User: The target is a type II toxin-antitoxin system RelE/ParE family toxin.

Target sequence: MIQTFAENDTERVWQRVHVRKFGPDLQRIANRKLLILDAAETINDLRVPPGNRLEQLQGNRKDQHSIRVNDQWRICFTWTPAGPIDVEITDYH

Starting nanobody, numbered sequentially along the chain: QLQLVESGGGLVQAGGSMRLSCAASRNFNTSYLGWHRQAPGKQRELVAVIFLGIYGYADSVKGRFTISRDNTKNTVYLQMNSLKVEDTAVYYCAALDYDEDDAYWGQGTQVTVSS

Co-folded model of the target and the binder:
């Protein structure tokens, strides 16, 4: 289960509260991906569906992972035994 | 269009039991069937889920709540035992359709646990 969010706008998307920064399609798809992230028991559960394109980040962020929302946006998070922390919808151009 | 309708909520004494139902408007194949709740002044939280055929529970309800599915009735259940006052919330059913374009939510059913 999601333990923390890195920013308020991501938490508002999780709570299904309108966020001006994001378009309605982005909010709808991101909320769906957050449901999957919240339900995952292990990091490998996030490999399904394959469109998530689960990635581990590199370098000093190697404890972080991301899943795809669309071609522009991903959800980044740190995986812990208690669940994902510092969850954030990130622009990934 | 998938529709979800919750029922079974109401007033119950602490230590009591209640079963919530979530009826789907059609047969559907999904990777996610979940019960969420939102207590007054709190954020919505996952309570119980069937995700990828695996059953998950919030720590606060483990051993007390059981999620189940009856595919012949297109219905998901939440059996709630040993209810506590802190279980008082609006309970929502959620599902992801097989097409995975959107999440579907019920309207919610109130559960009130009195001491």
């Amino acid at each position: 289960m999601i333990q923390t969010f890195a920013e308020n706008d991501t938490e508002r998307v999780w709570q299904r509260v309108h966020v001006r920064k994001f378009g309605p399609d982005l909010q709808r798809i991101a909320n769906r991906k957050l449901l999957i992230l919240d339900a995952a028991e292990t990091i490998n559960d996030l490999r399904v569906p394959p469109g998530n394109r689960l990635e581990q980040l590199q370098g000093n962020r190697k404890d972080q992972h991301s899943i795809r929302v669309n071609d522009q946006w991903r959800i980044c998070f740190t995986w812990t035994p208690a669940g994902p922390i510092d969850v954030e919808i990130t622009d990934y151009h | 269009q998938l529709q979800l309708v919750e029922s079974g909520g109401g007033l119950v004494q602490a230590g009591g039991s209640m079963r919530l139902s979530c009826a789907a408007s059609r047969n559907f194949n999904t990777s996610y069937l979940g019960w969420h709740r939102q207590a007054p002044g709190k954020q919505r939280e996952l309570v119980a889920v069937i995700f990828l055929g695996i059953y998950g529970y919030a720590d606060s309800v483990k051993g007390r709540f059981t999620i189940s599915r009856d595919n012949t009735k297109n219905t998901v259940y939440l059996q709630m035992n040993s209810l506590k006052v802190e279980d008082t919330a609006v309970y929502y059913c959620a599902a992801l359709d097989y097409d995975e374009d959107d999440a579907y939510w019920g309207q919610g059913t109130q559960v009130t646990v009195s001491s």

Model: Every structure and binding outcome here is a prediction from a modeled interface, not a measurement.

User: Before I order the nanobody with V49L and D101T, do they hurt binding?

Model: Yes, predicted binding suffers badly. In the starting binder, V49 in CDR2 rests against target A39, while D101 in CDR3 only grazes target R28 and R32. The variant has no reliable pose. Leucine may crowd A39, or the lost negative charge may matter near the arginines, but the two effects cannot be separated.

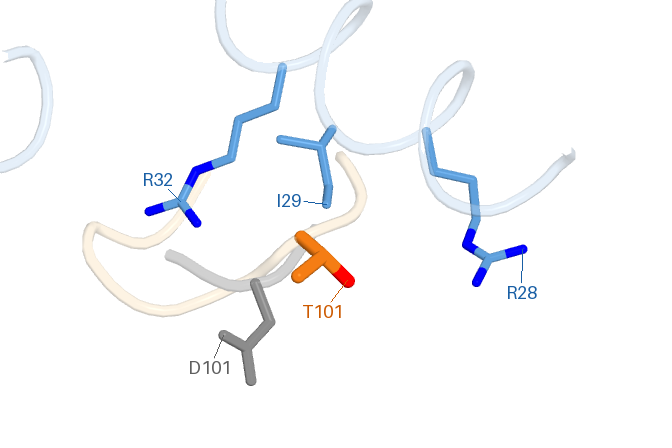
D101T beside target R28, I29 and R32, with the old side chain gray, the new one orange and target residues blue. In every panel, a dashed line is a polar contact in that particular model; a bond that most other predictions lack is treated as absent in the text.

User: Is binding preserved with L96Y and D97W?

Model: No, it is predicted to fall sharply. In CDR3, L96 nestles against R32, L35 and I36 on a target helix, and D97 brushes R32. Two large aromatics may be too much for that space, and the design cannot be placed with confidence. The start remains the parent.

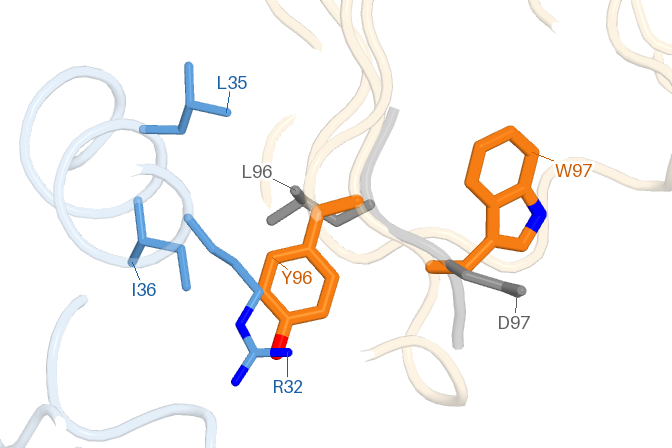
L96Y and D97W with target R32, L35 and I36.

User: Is I54R worth synthesizing if my goal is tighter binding?

Model: Likely yes, as predicted binding improves. In CDR2, I54 hardly reaches target E41, whereas arginine forms salt bridges with both E41 and D45. Pairing with this acidic patch appears to outweigh costs elsewhere: binder R44 and E100 lose hydrogen bonds to target W14 and R32, respectively, and R44 nears the like-charged target R16. This design becomes the parent.

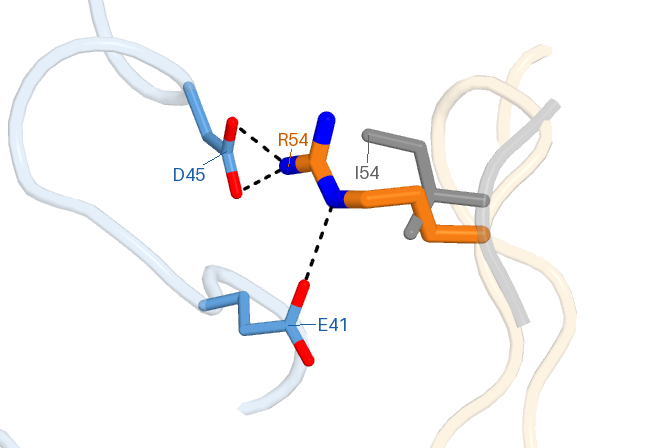
I54R with target E41 and D45.

User: Tell me if D102G compromises binding.

Model: It doesn't; it greatly strengthens predicted binding. D102 in CDR3 gives up packing and a salt bridge with target R28, but the backbones of G102 and binder D97 now hydrogen-bond to target R32. Binder R44 also regains its bond to the target's W14 backbone, packs against Q15 and no longer sits charge to charge with R16. Glycine's flexibility may let the loop settle better. D102G joins I54R in the parent.

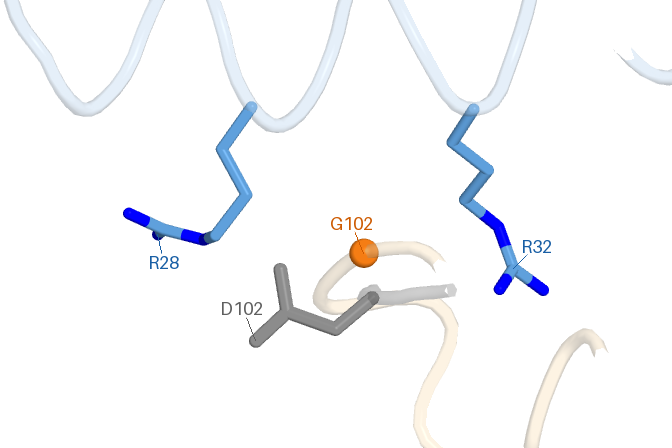
D102G with target R28 and R32.

User: Does E100D make the binder stick better?

Model: No, it makes modeled binding worse. E100 in CDR3 only skims target R32, while the shorter aspartate makes a salt bridge to target R28 and a backbone hydrogen bond to R32. These apparent gains do not explain the decline.

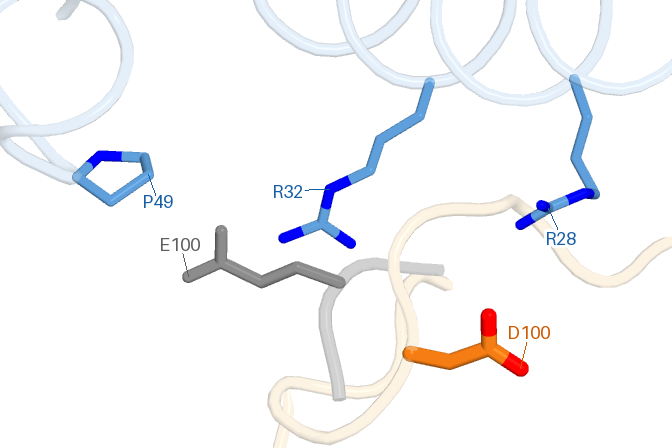
E100D with target R28, R32 and P49.

User: Before L96W goes on the order sheet, does it hurt binding?

Model: Yes, predicted binding suffers heavily. The parent's L96 fits against target R32 and I36, and with tryptophan no dependable pose emerges. The double ring is probably too bulky for this spot on the helix.

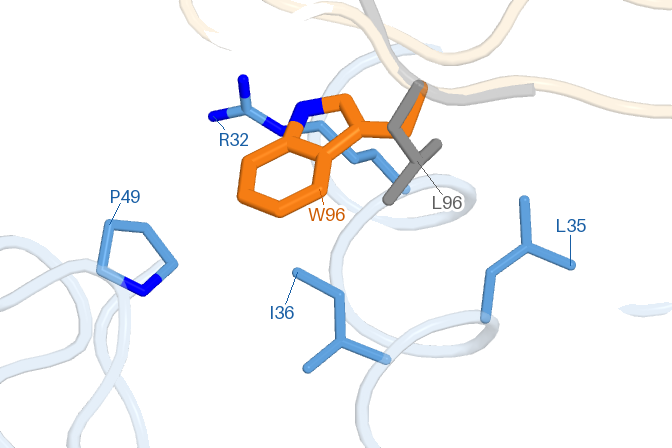
L96W with target R32, L35, I36 and P49.

User: Is binding preserved in the A103R variant?

Model: No, it is expected to be much weaker. A103 in CDR3 lightly touches target N31, R32 and L35. A long, positive side chain could crowd the helix or repel R32, though the variant gives no trustworthy pose to confirm either.

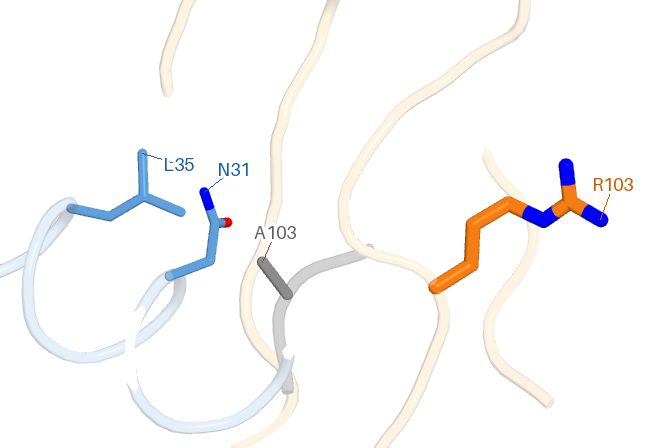
A103R laid onto the parent's pose, with target N31 and L35.

User: Is R54L worth making for tighter binding?

Model: No, it is predicted to bind far worse. Leucine cannot replace the arginine's salt bridges to target E41 and D45, which probably contributes, and the binder's placement becomes uncertain. The contacts do not explain why the similar isoleucine supports a pose in the starting design.

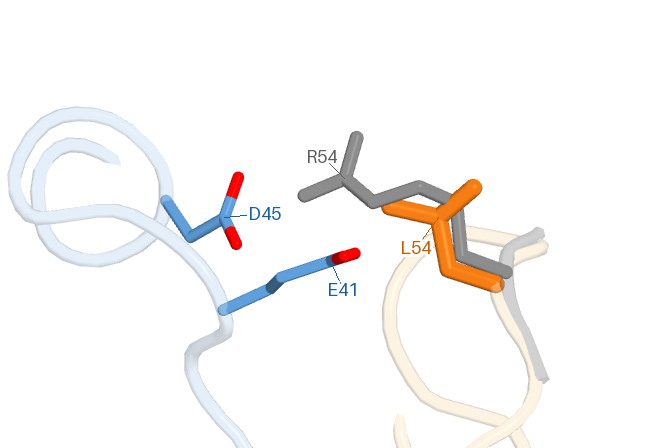
R54L with target E41 and D45.

User: Tell me if N29D with Y55I compromises binding.

Model: No, predicted binding is essentially intact. Position 29 in CDR1 makes no lasting target contact as either residue. In CDR2, Y55 loses only a glancing touch on target E41, and elsewhere binder R44 stops packing against target Q15. With no clear gain, neither mutation is kept from this design.

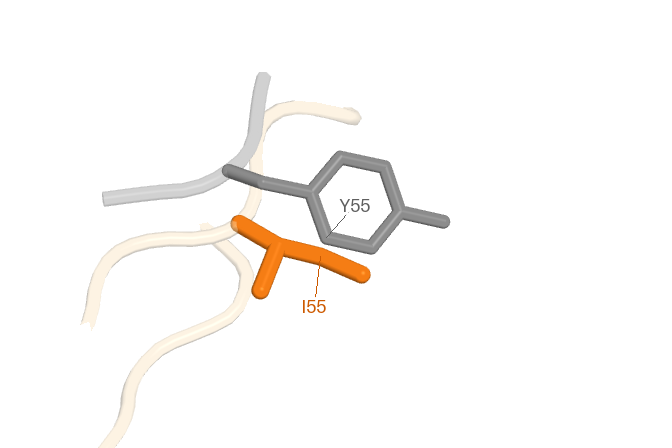
Y55I, with no target residue close enough to be drawn.

User: Does R54E make the binder hold on more tightly?

Model: No, computed binding gets worse. The salt bridges to target E41 and D45 disappear, and the binder adopts a different pose, with E54 against target P49 and P50 and hydrogen-bonded to the G51 backbone. Repulsion from the acidic patch plausibly drives the move.

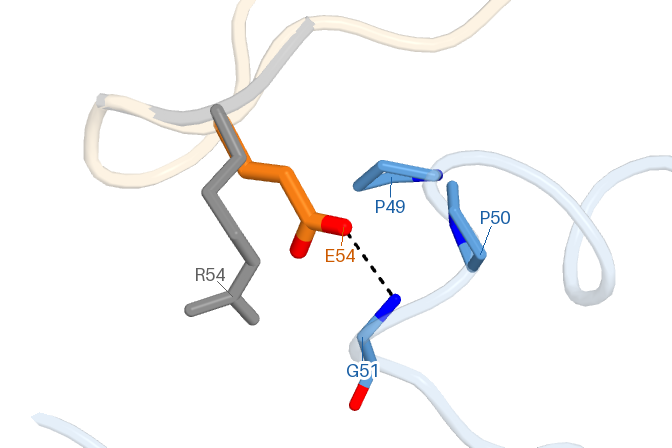
R54E with target P49, P50 and G51, the parent laid onto the new pose.

User: Before I order E100L, does it hurt binding?

Model: Yes, binding suffers in the prediction. Where E100 has only a faint contact with target R32, leucine packs against it and adds a backbone hydrogen bond. As with E100D, more contact accompanies a poorer result, so the advantage of glutamate remains unexplained.

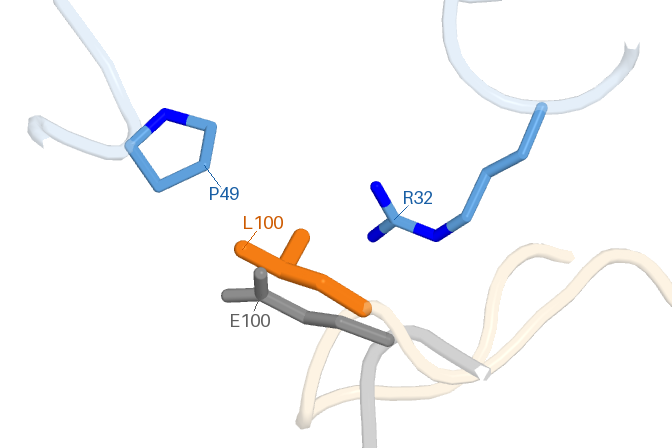
E100L with target R32 and P49.

User: Is binding preserved with S31L and Y55I together?

Model: Preserved and improved, by prediction. S31 in CDR1 has no stable contact, but leucine reaches the nonpolar target residues I36 and P49. I55 loses the tyrosine's slight touch on target E41. Binder R54, L96 and Y98 gain packing against target E41, L35 and V48, respectively, while binder D101 loses a salt bridge to target R28 and G102 its bond to target R32. The new hydrophobic contact is a plausible cause, although S31L is not tested alone. Both mutations enter the parent.

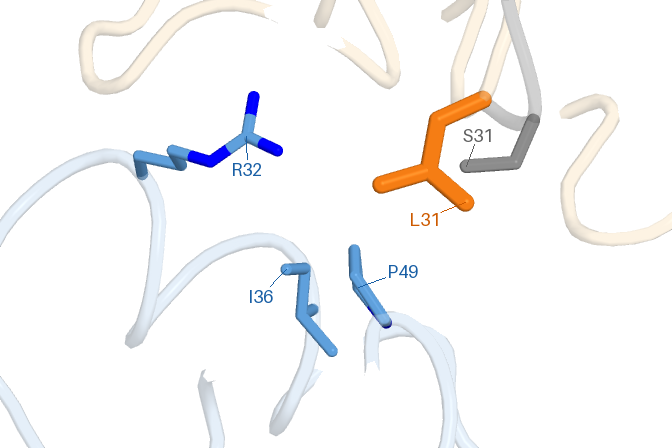
S31L with target R32, I36 and P49.

User: Is R54Y worth synthesizing for higher affinity?

Model: No, its predicted affinity is far lower. Tyrosine still lies against target E41 and hydrogen-bonds to the backbone of A39 and E41, but both salt bridges are gone. Binder R44 also loses a hydrogen bond to target Q15, and binder Y98 its packing against target P49. Neutral hydrogen bonds seem a poor substitute for charge pairing here.

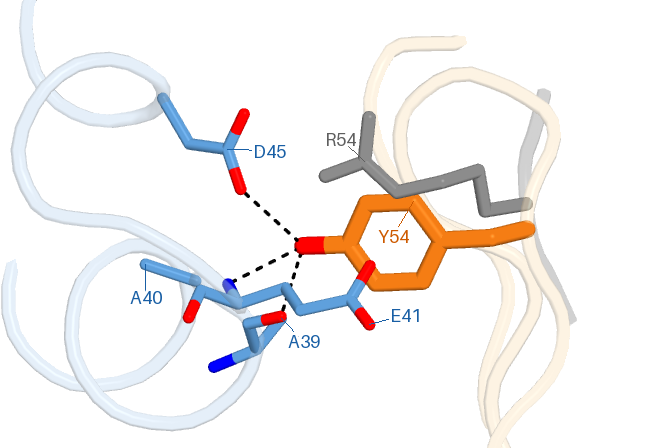
R54Y with target A39, A40, E41 and D45.

User: Tell me if Y32W compromises binding.

Model: Yes, modeled binding is severely compromised. Y32 in CDR1 lies across target L35 and A39, one helical turn apart. Tryptophan is also aromatic but may be too large for that surface, and the design finds no convincing pose.

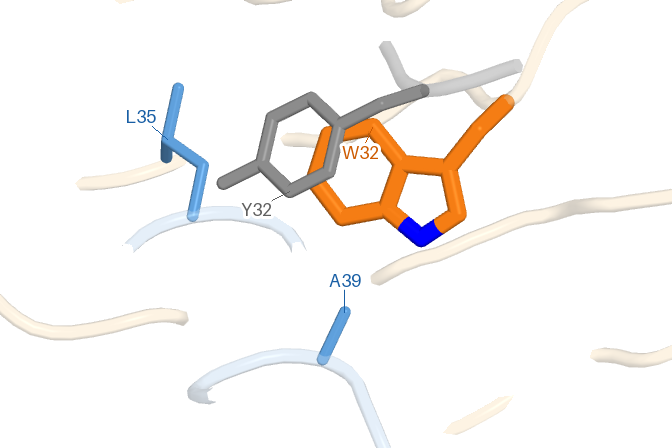
Y32W with target L35 and A39.

User: Does R54D improve the binder's grip?

Model: No, it makes predicted binding much worse. Aspartate puts a negative charge where arginine pairs with target E41 and D45, presumably turning attraction into repulsion. No reliable bound arrangement emerges.

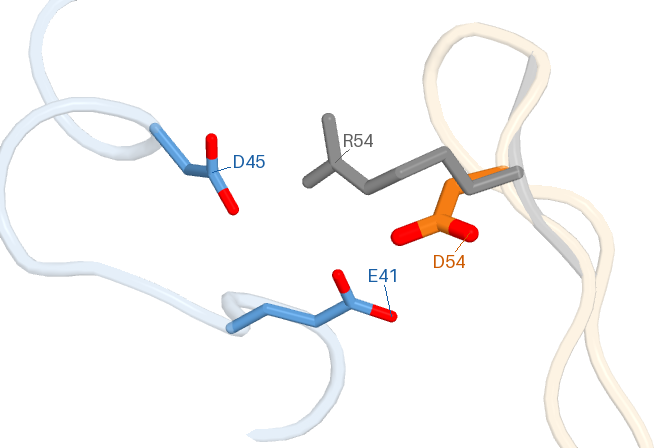
R54D laid onto the parent's pose, with target E41 and D45.

User: Before I add Y32L with G102H to the order, does the pair hurt binding?

Model: Yes, a large loss is predicted. Y32L removes the ring covering target L35 and A39, while G102H adds a side chain where glycine just brushes target R28 and R32. The pose is uncertain, and lost packing, a less flexible CDR3 or both could be responsible.

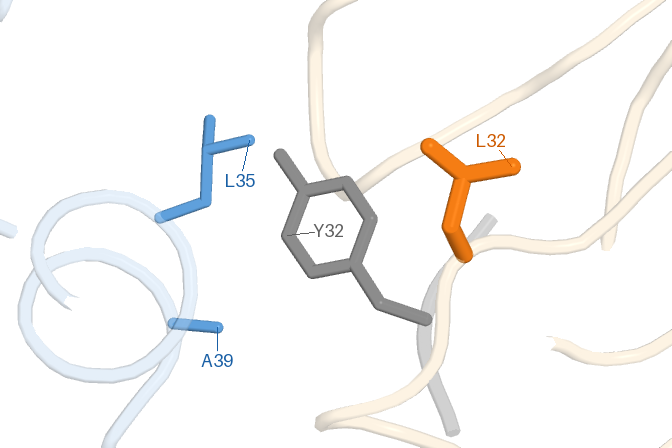
Y32L with target L35 and A39.

User: Does the R54A variant preserve binding?

Model: No, computed binding drops steeply. Alanine keeps none of the arginine's contacts with target E41 and D45. Binder Q43, F51 and Y98 also lose packing against target Q15, A40 and V48, respectively, though binder D99 gains a backbone hydrogen bond to target R32. Since alanine adds neither bulk nor charge, the loss suggests that arginine actively helps anchor the interface.

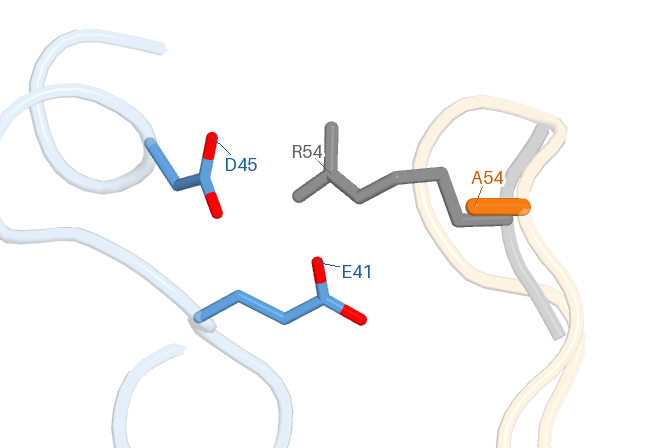
R54A with target E41 and D45.

User: Is a design with L31F and L96W worth synthesizing?

Model: No, it is expected to bind far more weakly. The parent's L31 meets target I36 and P49, and its L96 meets target R32, L35 and I36. Enlarging both leaves no credible pose. L96W alone is already very damaging in an earlier parent, so this says little about L31F.

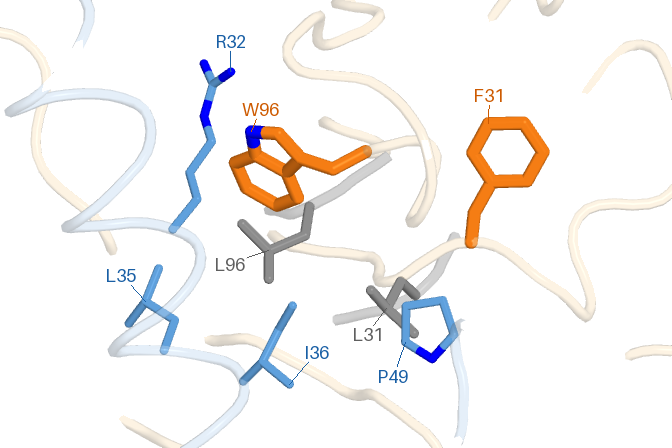
L96W and L31F with target R32, L35, I36 and P49.

User: Tell me if L96Y on its own compromises binding.

Model: Yes, predicted binding is greatly weakened. Leucine's fit against target R32, L35 and I36 gives way to an uncertain pose, even without D97W. Together with L96W, this suggests the site has room for leucine but not for a large aromatic ring.

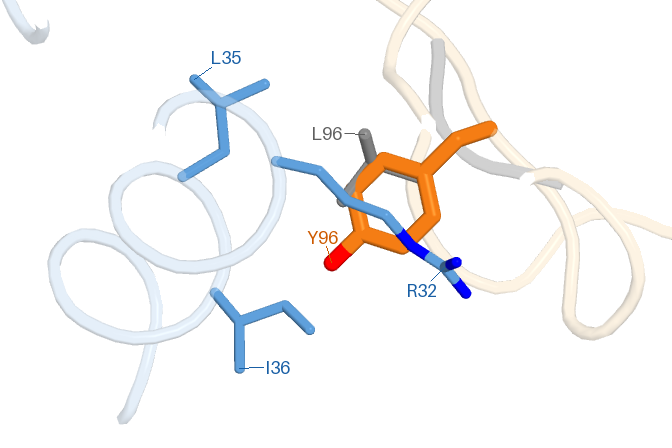
L96Y with target R32, L35 and I36.

User: Which design is best overall?

Model: The one carrying S31L, I54R, Y55I and D102G. It has a confidently modeled interface and is predicted to bind far better than the start.

Its sequence: QLQLVESGGGLVQAGGSMRLSCAASRNFNTLYLGWHRQAPGKQRELVAVIFLGRIGYADSVKGRFTISRDNTKNTVYLQMNSLKVEDTAVYYCAALDYDEDGAYWGQGTQVTVSS

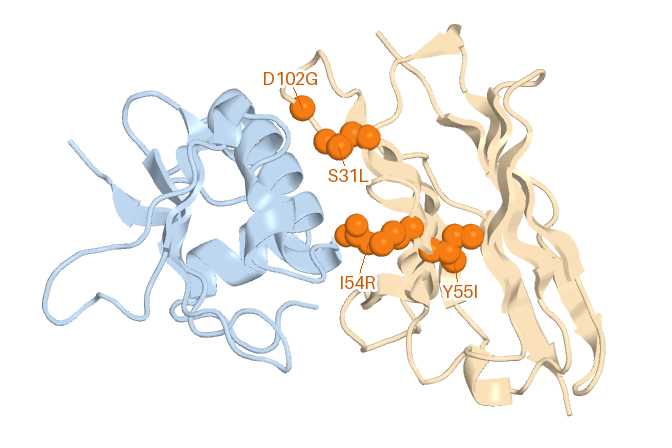
The whole final complex, with the target pale blue, the binder pale orange and side chains that differ from the start as orange spheres.

User: What does this target want from a binder?

Model: The predictions favor closely fitted hydrophobic cover over the target's helical L35, I36 and A39, supplied by binder L31, Y32, F51 and L96. Binder L52 and Y98 extend it onto the target loop around V48 and P49. Beside that surface, the target's E41 and D45 favor arginine at binder position 54 over every neutral or acidic alternative tried.

In CDR3, the predictions favor glycine at 102, alanine at 103 and glutamate at 100, with backbone hydrogen bonds to target R32. Framework residues H36, Q43, R44 and W105 add contacts around target E11 and W14 to R16, though no mutation tests them.

They argue against removing the positive charge at binder position 54, placing large aromatics at 96, enlarging Y32 to tryptophan or putting arginine at 103. They also caution against judging a mutation by its own contacts: E100D gains a salt bridge and fares worse, while D102G gives one up and fares far better.